A phenylalanine sits on a strand of the target, a bacterial protein of the nuclear transport factor 2 family, with two arginines following it in sequence. Its aromatic ring marks one part of the site covered by an 86-residue minibinder.

The target sequence is: MTVLFDDRSDDELLLIFEPMMENCLAGSNEIDHARHVRDFTDRLRNIVTRENLESQCADYQPRLGRFGKREFVCLFRRESSVAVVWRQFFTNSEDEFVNQANFVLVDGRVLIDHCLVC

The starting binder is: SEERKEEFKEELKEKFTELVEAIAEANGLEPSDIFDLDKLDEEGVDFIDAFFQIGDVVTKFGLKMPKDIVKIHVEILKVLKELQDA

Predicted complex (target, then binder):
């Protein structure tokens, strides 16, 4: 199950993960739940319901604006997943935040099993 | 070395406790409402998984994050990296 991750360099893994995270954040920016959870595991979709996402957006968007650039920090290779950390910025704040995600393989597909910006 | 790994694990337990207590205080909650800290003493504990479980609770319940959370967060990430490399 982890052969895809074990055989790839960090840069090769990031080529897979970056578009997934870009899509995830774009879904949040647009308050588009289907887009936001597109690559989530069922476990994570049960946490990030439409109502949960709408509540998150109602809180952060007036304060911070939209998700902006990300800067890779590090990744952790785990037995069955890869956790990735980025420095995250928003359009209306000079503060930097931590963006963390855990990527897993489910039936040969890469999915997001955890994500949090704080 | 195994001795170094145990030192990092003890440091992680302290920092996770600090993190959970800070989140609980910011939200008027008890630490046990956020995460069962006794799990950090279990054999075979996965600290990265524990970190994700805390984050899932924050997301699910829309919890306030204290101002200094970034510092605690970065410290935890540093120790996690050292443990992985040890």
């Amino acid at each position: 199950m982890t052969v895809l991750f074990d055989d790839r360099s960090d840069d090769e893994l990031l080529l897979i993960f970056e578009p997934m995270m870009e899509n995830c954040l774009a879904g949040s920016n647009e308050i588009d739940h289907a887009r936001h959870v597109r690559d989530f595991t069922d476990r994570l979709r049960n946490i990030v319901t439409r109502e949960n996402l709408e509540s998150q957006c109602a809180d952060y968007q007036p304060r911070l604006g939209r998700f902006g650039k990300r800067e890779f920090v590090c990744l952790f290779r785990r037995e069955s997943s890869v956790a990735v950390v980025w420095r995250q910025f928003f359009t209306n704040s000079e503060d930097e935040f931590v963006n963390q995600a855990n990527f897993v393989l489910v039936d040969g597909r890469v999915l997001i099993d955890h994500c949090l910006v704080c | 070395s195994e001795e170094r790994k145990e030192e990092f694990k003890e440091e992680l337990k302290e920092k996770f406790t600090e993190l959970v207590e800070a989140i609980a205080e910011a939200n008027g909650l008890e630490p046990s409402d956020i995460f069962d800290l006794d799990k950090l003493d279990e054999e075979g504990v996965d600290f990265i998984d524990a970190f994700f479980q805390i984050g899932d609770v924050v997301t699910k319940f829309g919890l306030k994050m204290p101002k200094d959370i970034v510092k605690i967060h970065v410290e935890i990430l540093k120790v996690l990296k050292e443990l992985q490399d040890a």

Every structure here is computed, and every effect on binding is a judgment of the modelled interface rather than a measurement. Each variant is compared with the reference, the best design so far. Mutations are always in the binder.

Phe52, on the binder's third helix, rests against target Ala83, Asn102 and His114. Does Phe52Gln weaken or strengthen binding? It greatly strengthens predicted binding, and this variant becomes the reference. Glutamine keeps the His114 contact and hydrogen-bonds to target Asn102 and Asp113. This largely polar patch probably suits an amide better than a bulky ring.

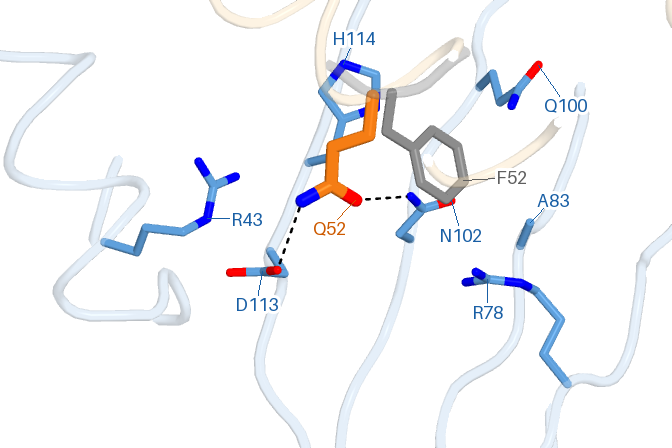
Phe52Gln, with the old side chain gray, the new one orange, and target residues including Asn102, Asp113 and His114 blue. Only one of the repeated predictions is pictured each time, with dashes for its possible hydrogen bonds; the text follows the consensus of the predictions, so the two can differ.

Binder Leu80, on the fourth helix, leans on target Phe76. Would Leu80Ile weaken or strengthen the grip? It weakens the modelled grip sharply. Isoleucine still meets Phe76, but several contacts elsewhere disappear. Branching closer to the backbone may change how the helix sits against the ring.

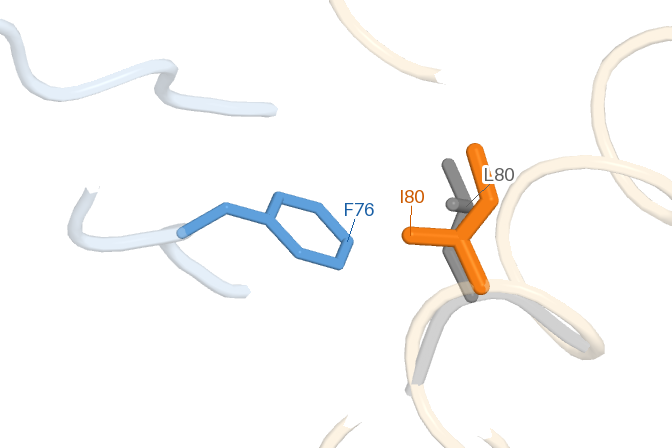
Leu80Ile beside target Phe76.

Binder Ile69, on the same helix, touches target Cys118. After Ile69Lys, how well does the binder bind? Less well than before, the prediction says. Lysine still reaches Cys118, but a flexible, charged chain is probably a poorer partner for it than a compact hydrophobic one.

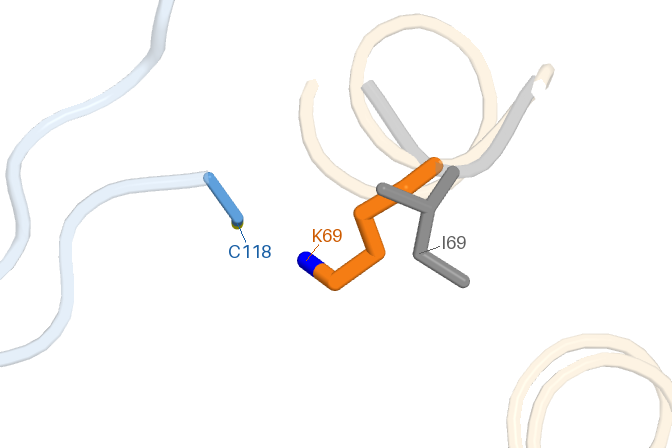
Ile69Lys beside target Cys118.

Binder Gln52 hydrogen-bonds to target Asn102 and Asp113. Tighter or looser binding after Gln52Asn? Neither, really, in the model, so glutamine stays. The shorter amide loses both bonds but still touches target His114, which gains a hydrogen bond from binder Asp56. Modest size and polarity may matter more here than those particular bonds.

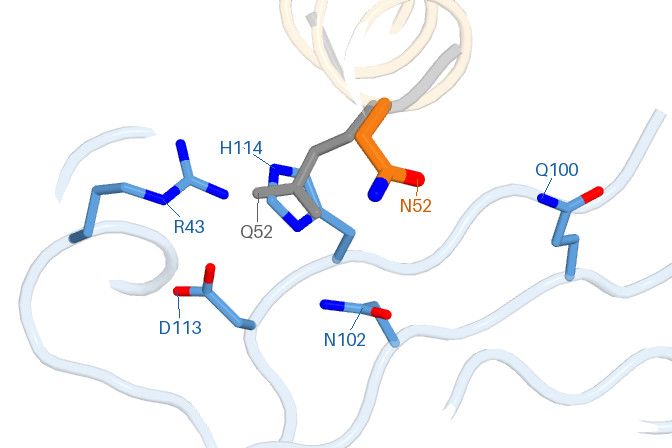
Gln52Asn with target Asn102, Asp113 and His114.

Binder Gly55, in the third helix, only grazes target His114 and Leu116. Does Gly55Asn cost anything? Yes, much of the predicted binding is lost. Asparagine presses against both residues, while binder Ile48, Phe51 and Gln52 each lose a contact. Glycine probably lets the helix lie closer than this side chain allows.

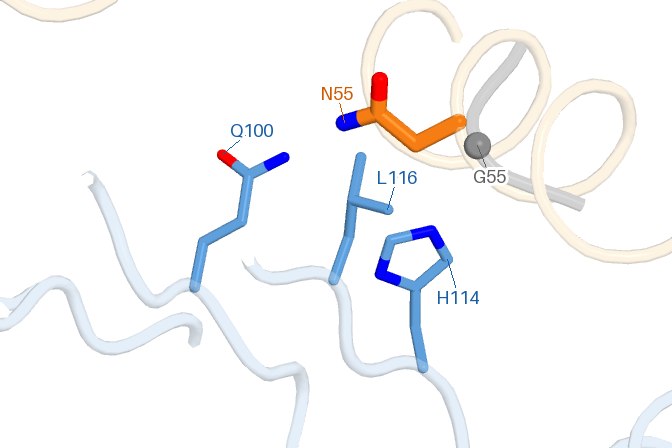
Gly55Asn with target Gln100, His114 and Leu116.

Binder Ile48, also in the third helix, lies against target Arg78 and Ala83. How does Ile48Val alter recognition of the target? Predicted recognition worsens greatly. Valine, one carbon smaller, keeps Arg78 but misses Ala83, and binder Phe51 parts from target Leu116. This reference may depend on that packing.

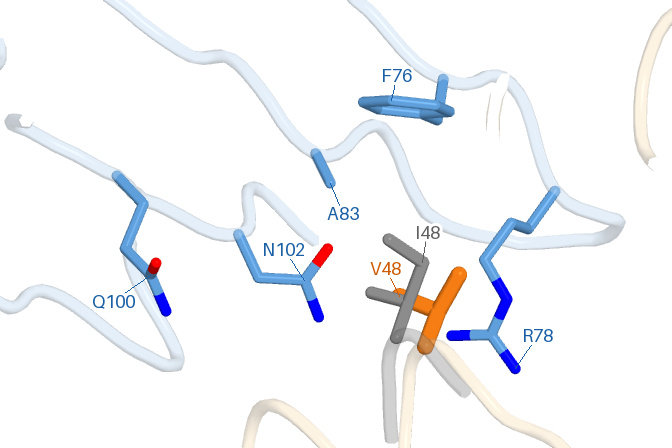
Ile48Val with target Phe76, Arg78 and Ala83.

One turn along, binder Phe51 covers target Gln100, His114 and Leu116. Does Phe51Thr weaken or strengthen binding? It weakens computed binding. Threonine hydrogen-bonds to Gln100 but reaches neither of the others, which suggests that the bond cannot replace the ring's broad surface.

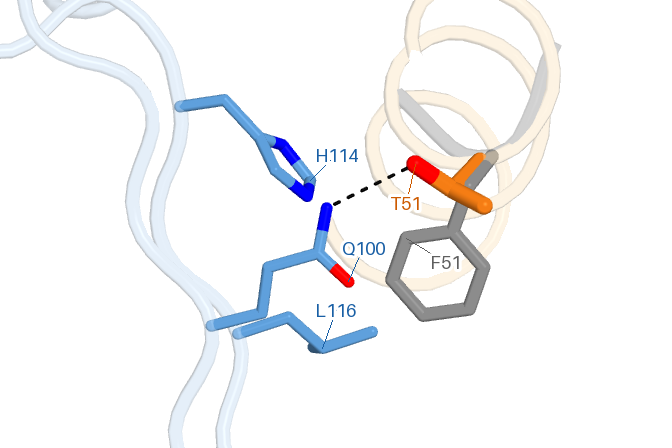
Phe51Thr with target Gln100, His114 and Leu116.

Gly62, in a binder loop, has no lasting contact with the target. Would Gly62Arg weaken or strengthen the grip? It strengthens the predicted grip, and the mutation joins Phe52Gln in the reference. Arginine hydrogen-bonds to target Ser55 and lies along both Ser55 and Gln56. Its length apparently lets the loop reach this target helix.

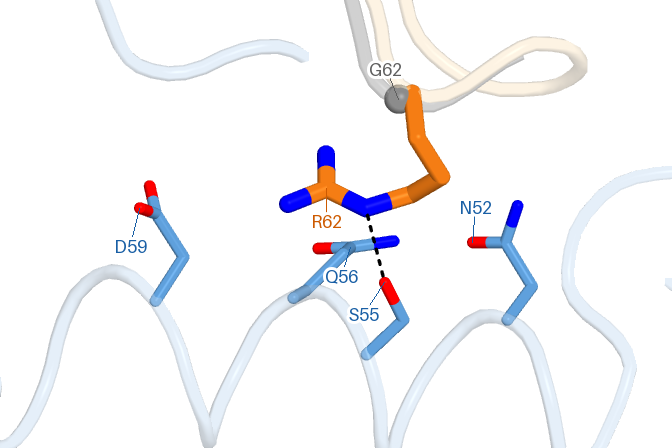
Gly62Arg with target Asn52, Ser55, Gln56 and Asp59.

Binder Glu25, on the first helix, lies outside the interface. After Glu25Lys, how well does the binder bind? It is expected to bind about as well as before, and the reference is unchanged. Lysine finds no target partner either, which probably explains why reversing the charge matters so little.

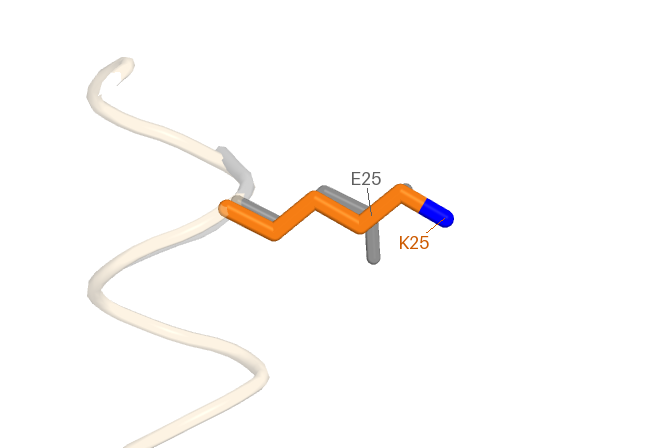
Glu25Lys, with no target residue near enough to draw.

Binder Thr59, on the third helix, touches target Ile47 and makes a backbone hydrogen bond to target Asn52. Tighter or looser after Thr59Arg? Much looser, by prediction. Arginine keeps that bond, meets target Val48, and hydrogen-bonds to target His36, Gln56 and the Cys115 backbone, but leaves Ile47. The added bonds do not explain the decline; perhaps so large a residue crowds the spot.

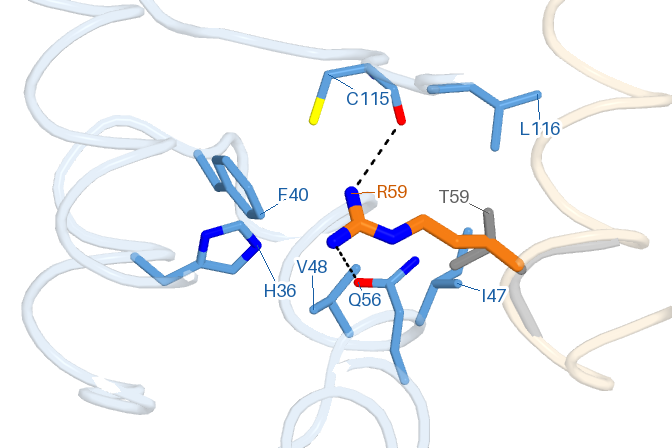
Thr59Arg with target His36, Ile47, Val48, Gln56 and Cys115.

Met65, in a binder loop, nestles against target Leu116 and Cys118. Does Met65Trp cost anything? No, predicted binding holds, though the mutation is not carried forward. Tryptophan touches the same pair, so there seems to be room for a larger hydrophobic group but no reward for it.

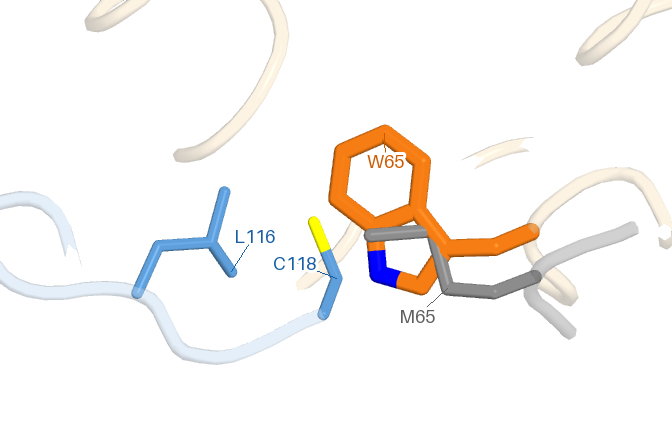
Met65Trp beside target Leu116 and Cys118.

Binder Arg62 contacts target Ser55 and Gln56. How does Arg62Asp alter recognition? Recognition worsens in the model. Aspartate hydrogen-bonds to both residues but lacks arginine's packing, and its negative charge may be unwelcome near target Asp59.

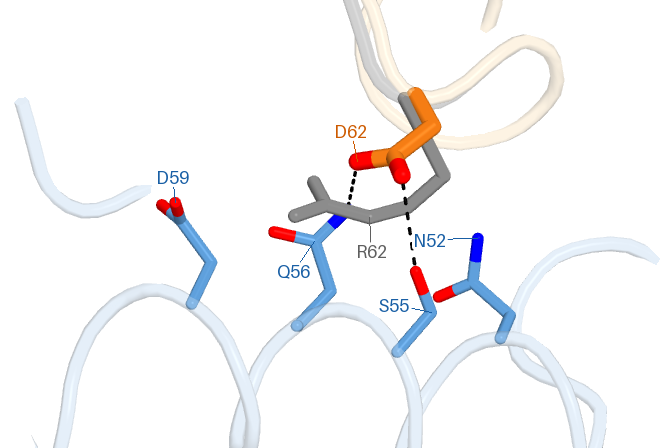
Arg62Asp with target Ser55, Gln56 and Asp59.

Asp46, in another binder loop, forms a salt bridge with target Arg78. Does Asp46Leu weaken or strengthen binding? It weakens predicted binding severely. Leucine hardly reaches Arg78, which pairs with binder Asp49 instead. The replacement bridge appears not to compensate, so the placement of the negative charge probably matters.

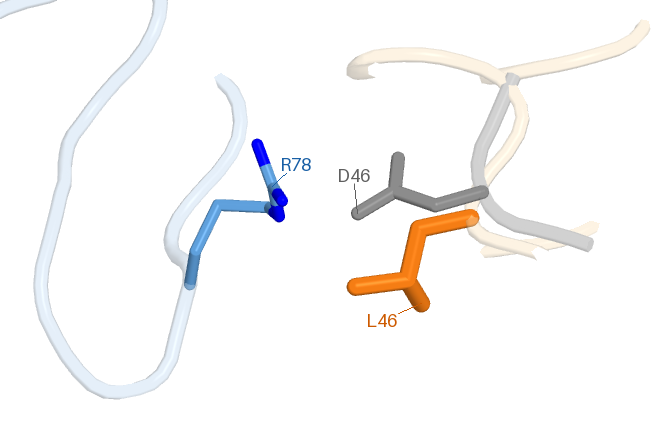
Asp46Leu beside target Arg78.

Binder His73, on the fourth helix, touches target Val98 and Cys118 and hydrogen-bonds to target Gln100. Would His73Phe weaken or strengthen the grip? It greatly weakens the computed grip. Of those partners only Val98 remains, and the binder shifts on the target. Phenylalanine lacks histidine's ring nitrogens, whose hydrogen bonding likely helps set the binder's position.

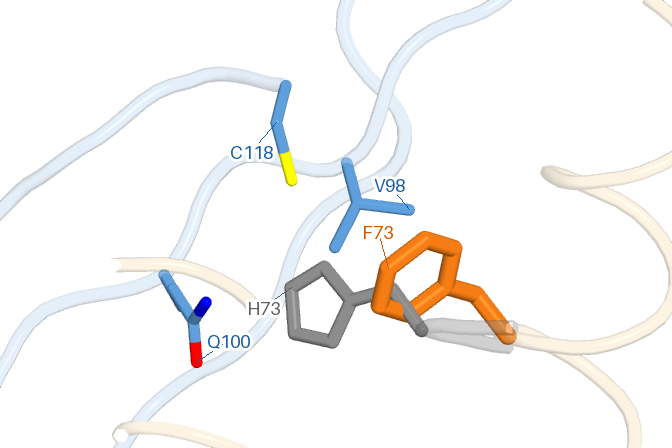
His73Phe with target Val98, Gln100 and Cys118.

Binder Leu19, on the first helix, makes no consistent target contact. After Leu19Tyr, how well does the binder bind? Better than before, the prediction says, and this variant becomes the reference. Tyrosine also stays off the target. Elsewhere, binder Arg62 gains a salt bridge with target Asp59 and binder Val70 replaces Ile69 against target Cys118, while some other packing is lost. An indirect adjustment of the binder's fold is plausible, but the contacts do not establish the cause.

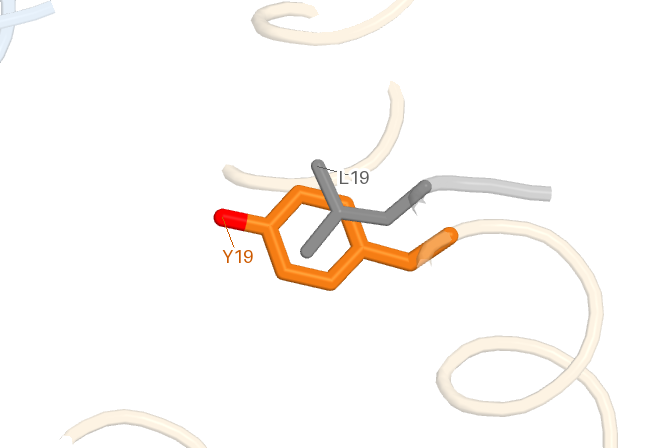
Leu19Tyr, with no target residue near enough to draw.

Binder Leu80 still rests on target Phe76. Tighter or looser after Leu80Phe? Looser, as modelled. The two rings meet, but binder Ile48 loses its own contact with Phe76, and binder Arg62 loses its salt bridge. Taken with the isoleucine variant, this suggests that leucine's shape matters beyond its hydrophobicity.

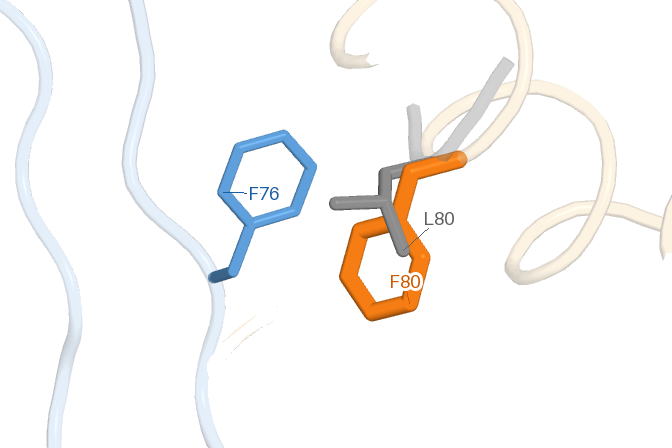
Leu80Phe beside target Phe76.

Binder Ile48 now touches target Phe76, Arg78 and Ala83. Does Ile48Val cost anything in this reference? No, predicted binding holds about level, and isoleucine stays. Valine keeps only Arg78, just as it does in the earlier variant that fares far worse, so its own contacts do not explain the difference. Binder Arg62 and Tyr19, both added since, may make the design more tolerant, though neither can be credited alone.

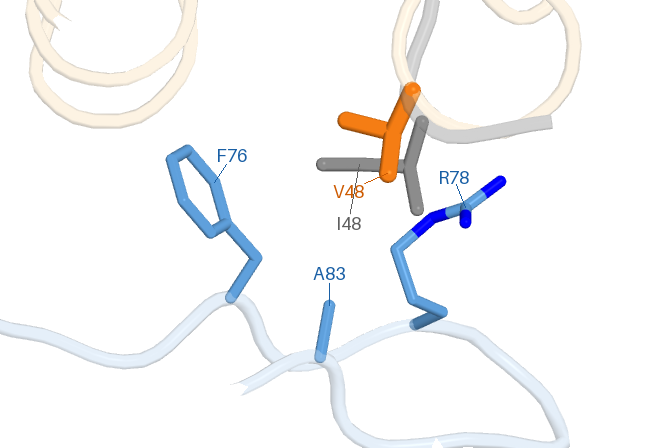
Ile48Val in the binder carrying Tyr19 and Arg62, with target Phe76, Arg78 and Ala83.

The best design overall carries Leu19Tyr, Phe52Gln and Gly62Arg. It is predicted to bind far better than the start, and its interface is modelled with confidence.

Its sequence is: SEERKEEFKEELKEKFTEYVEAIAEANGLEPSDIFDLDKLDEEGVDFIDAFQQIGDVVTKFRLKMPKDIVKIHVEILKVLKELQDA

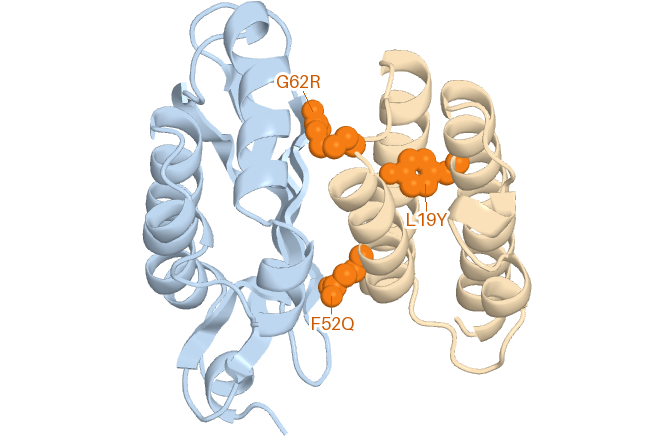
The final complex, with the target pale blue, the binder pale orange, and side chains that differ from the start as orange spheres.

Against this target, the predictions favor closely fitted hydrophobic packing around well-placed polar groups. Target Phe76 is surrounded by binder Ile48, Leu77, Leu80, Lys81 and Gln84, with leucine preferred at 80 and isoleucine the safer choice at 48. Beside this cluster, an aspartate at binder position 46 pairs with target Arg78. Across the target's strands, the favored binder offers an aromatic ring at 51, an amide at 52, glycine at 55 and a hydrogen-bonding histidine at 73. Toward the target's helices, it keeps a small threonine at 59 and extends a long, positive arginine from 62, while tyrosine at 19 seems to help from outside the interface.

The predictions disfavor added bulk at binder positions 55 and 59, hydrophobic replacements for the polar residues at 46, 52 and 73, lysine at 69, and aspartate in place of arginine at 62. They also counsel against trusting extra hydrogen bonds when the packing around them suffers.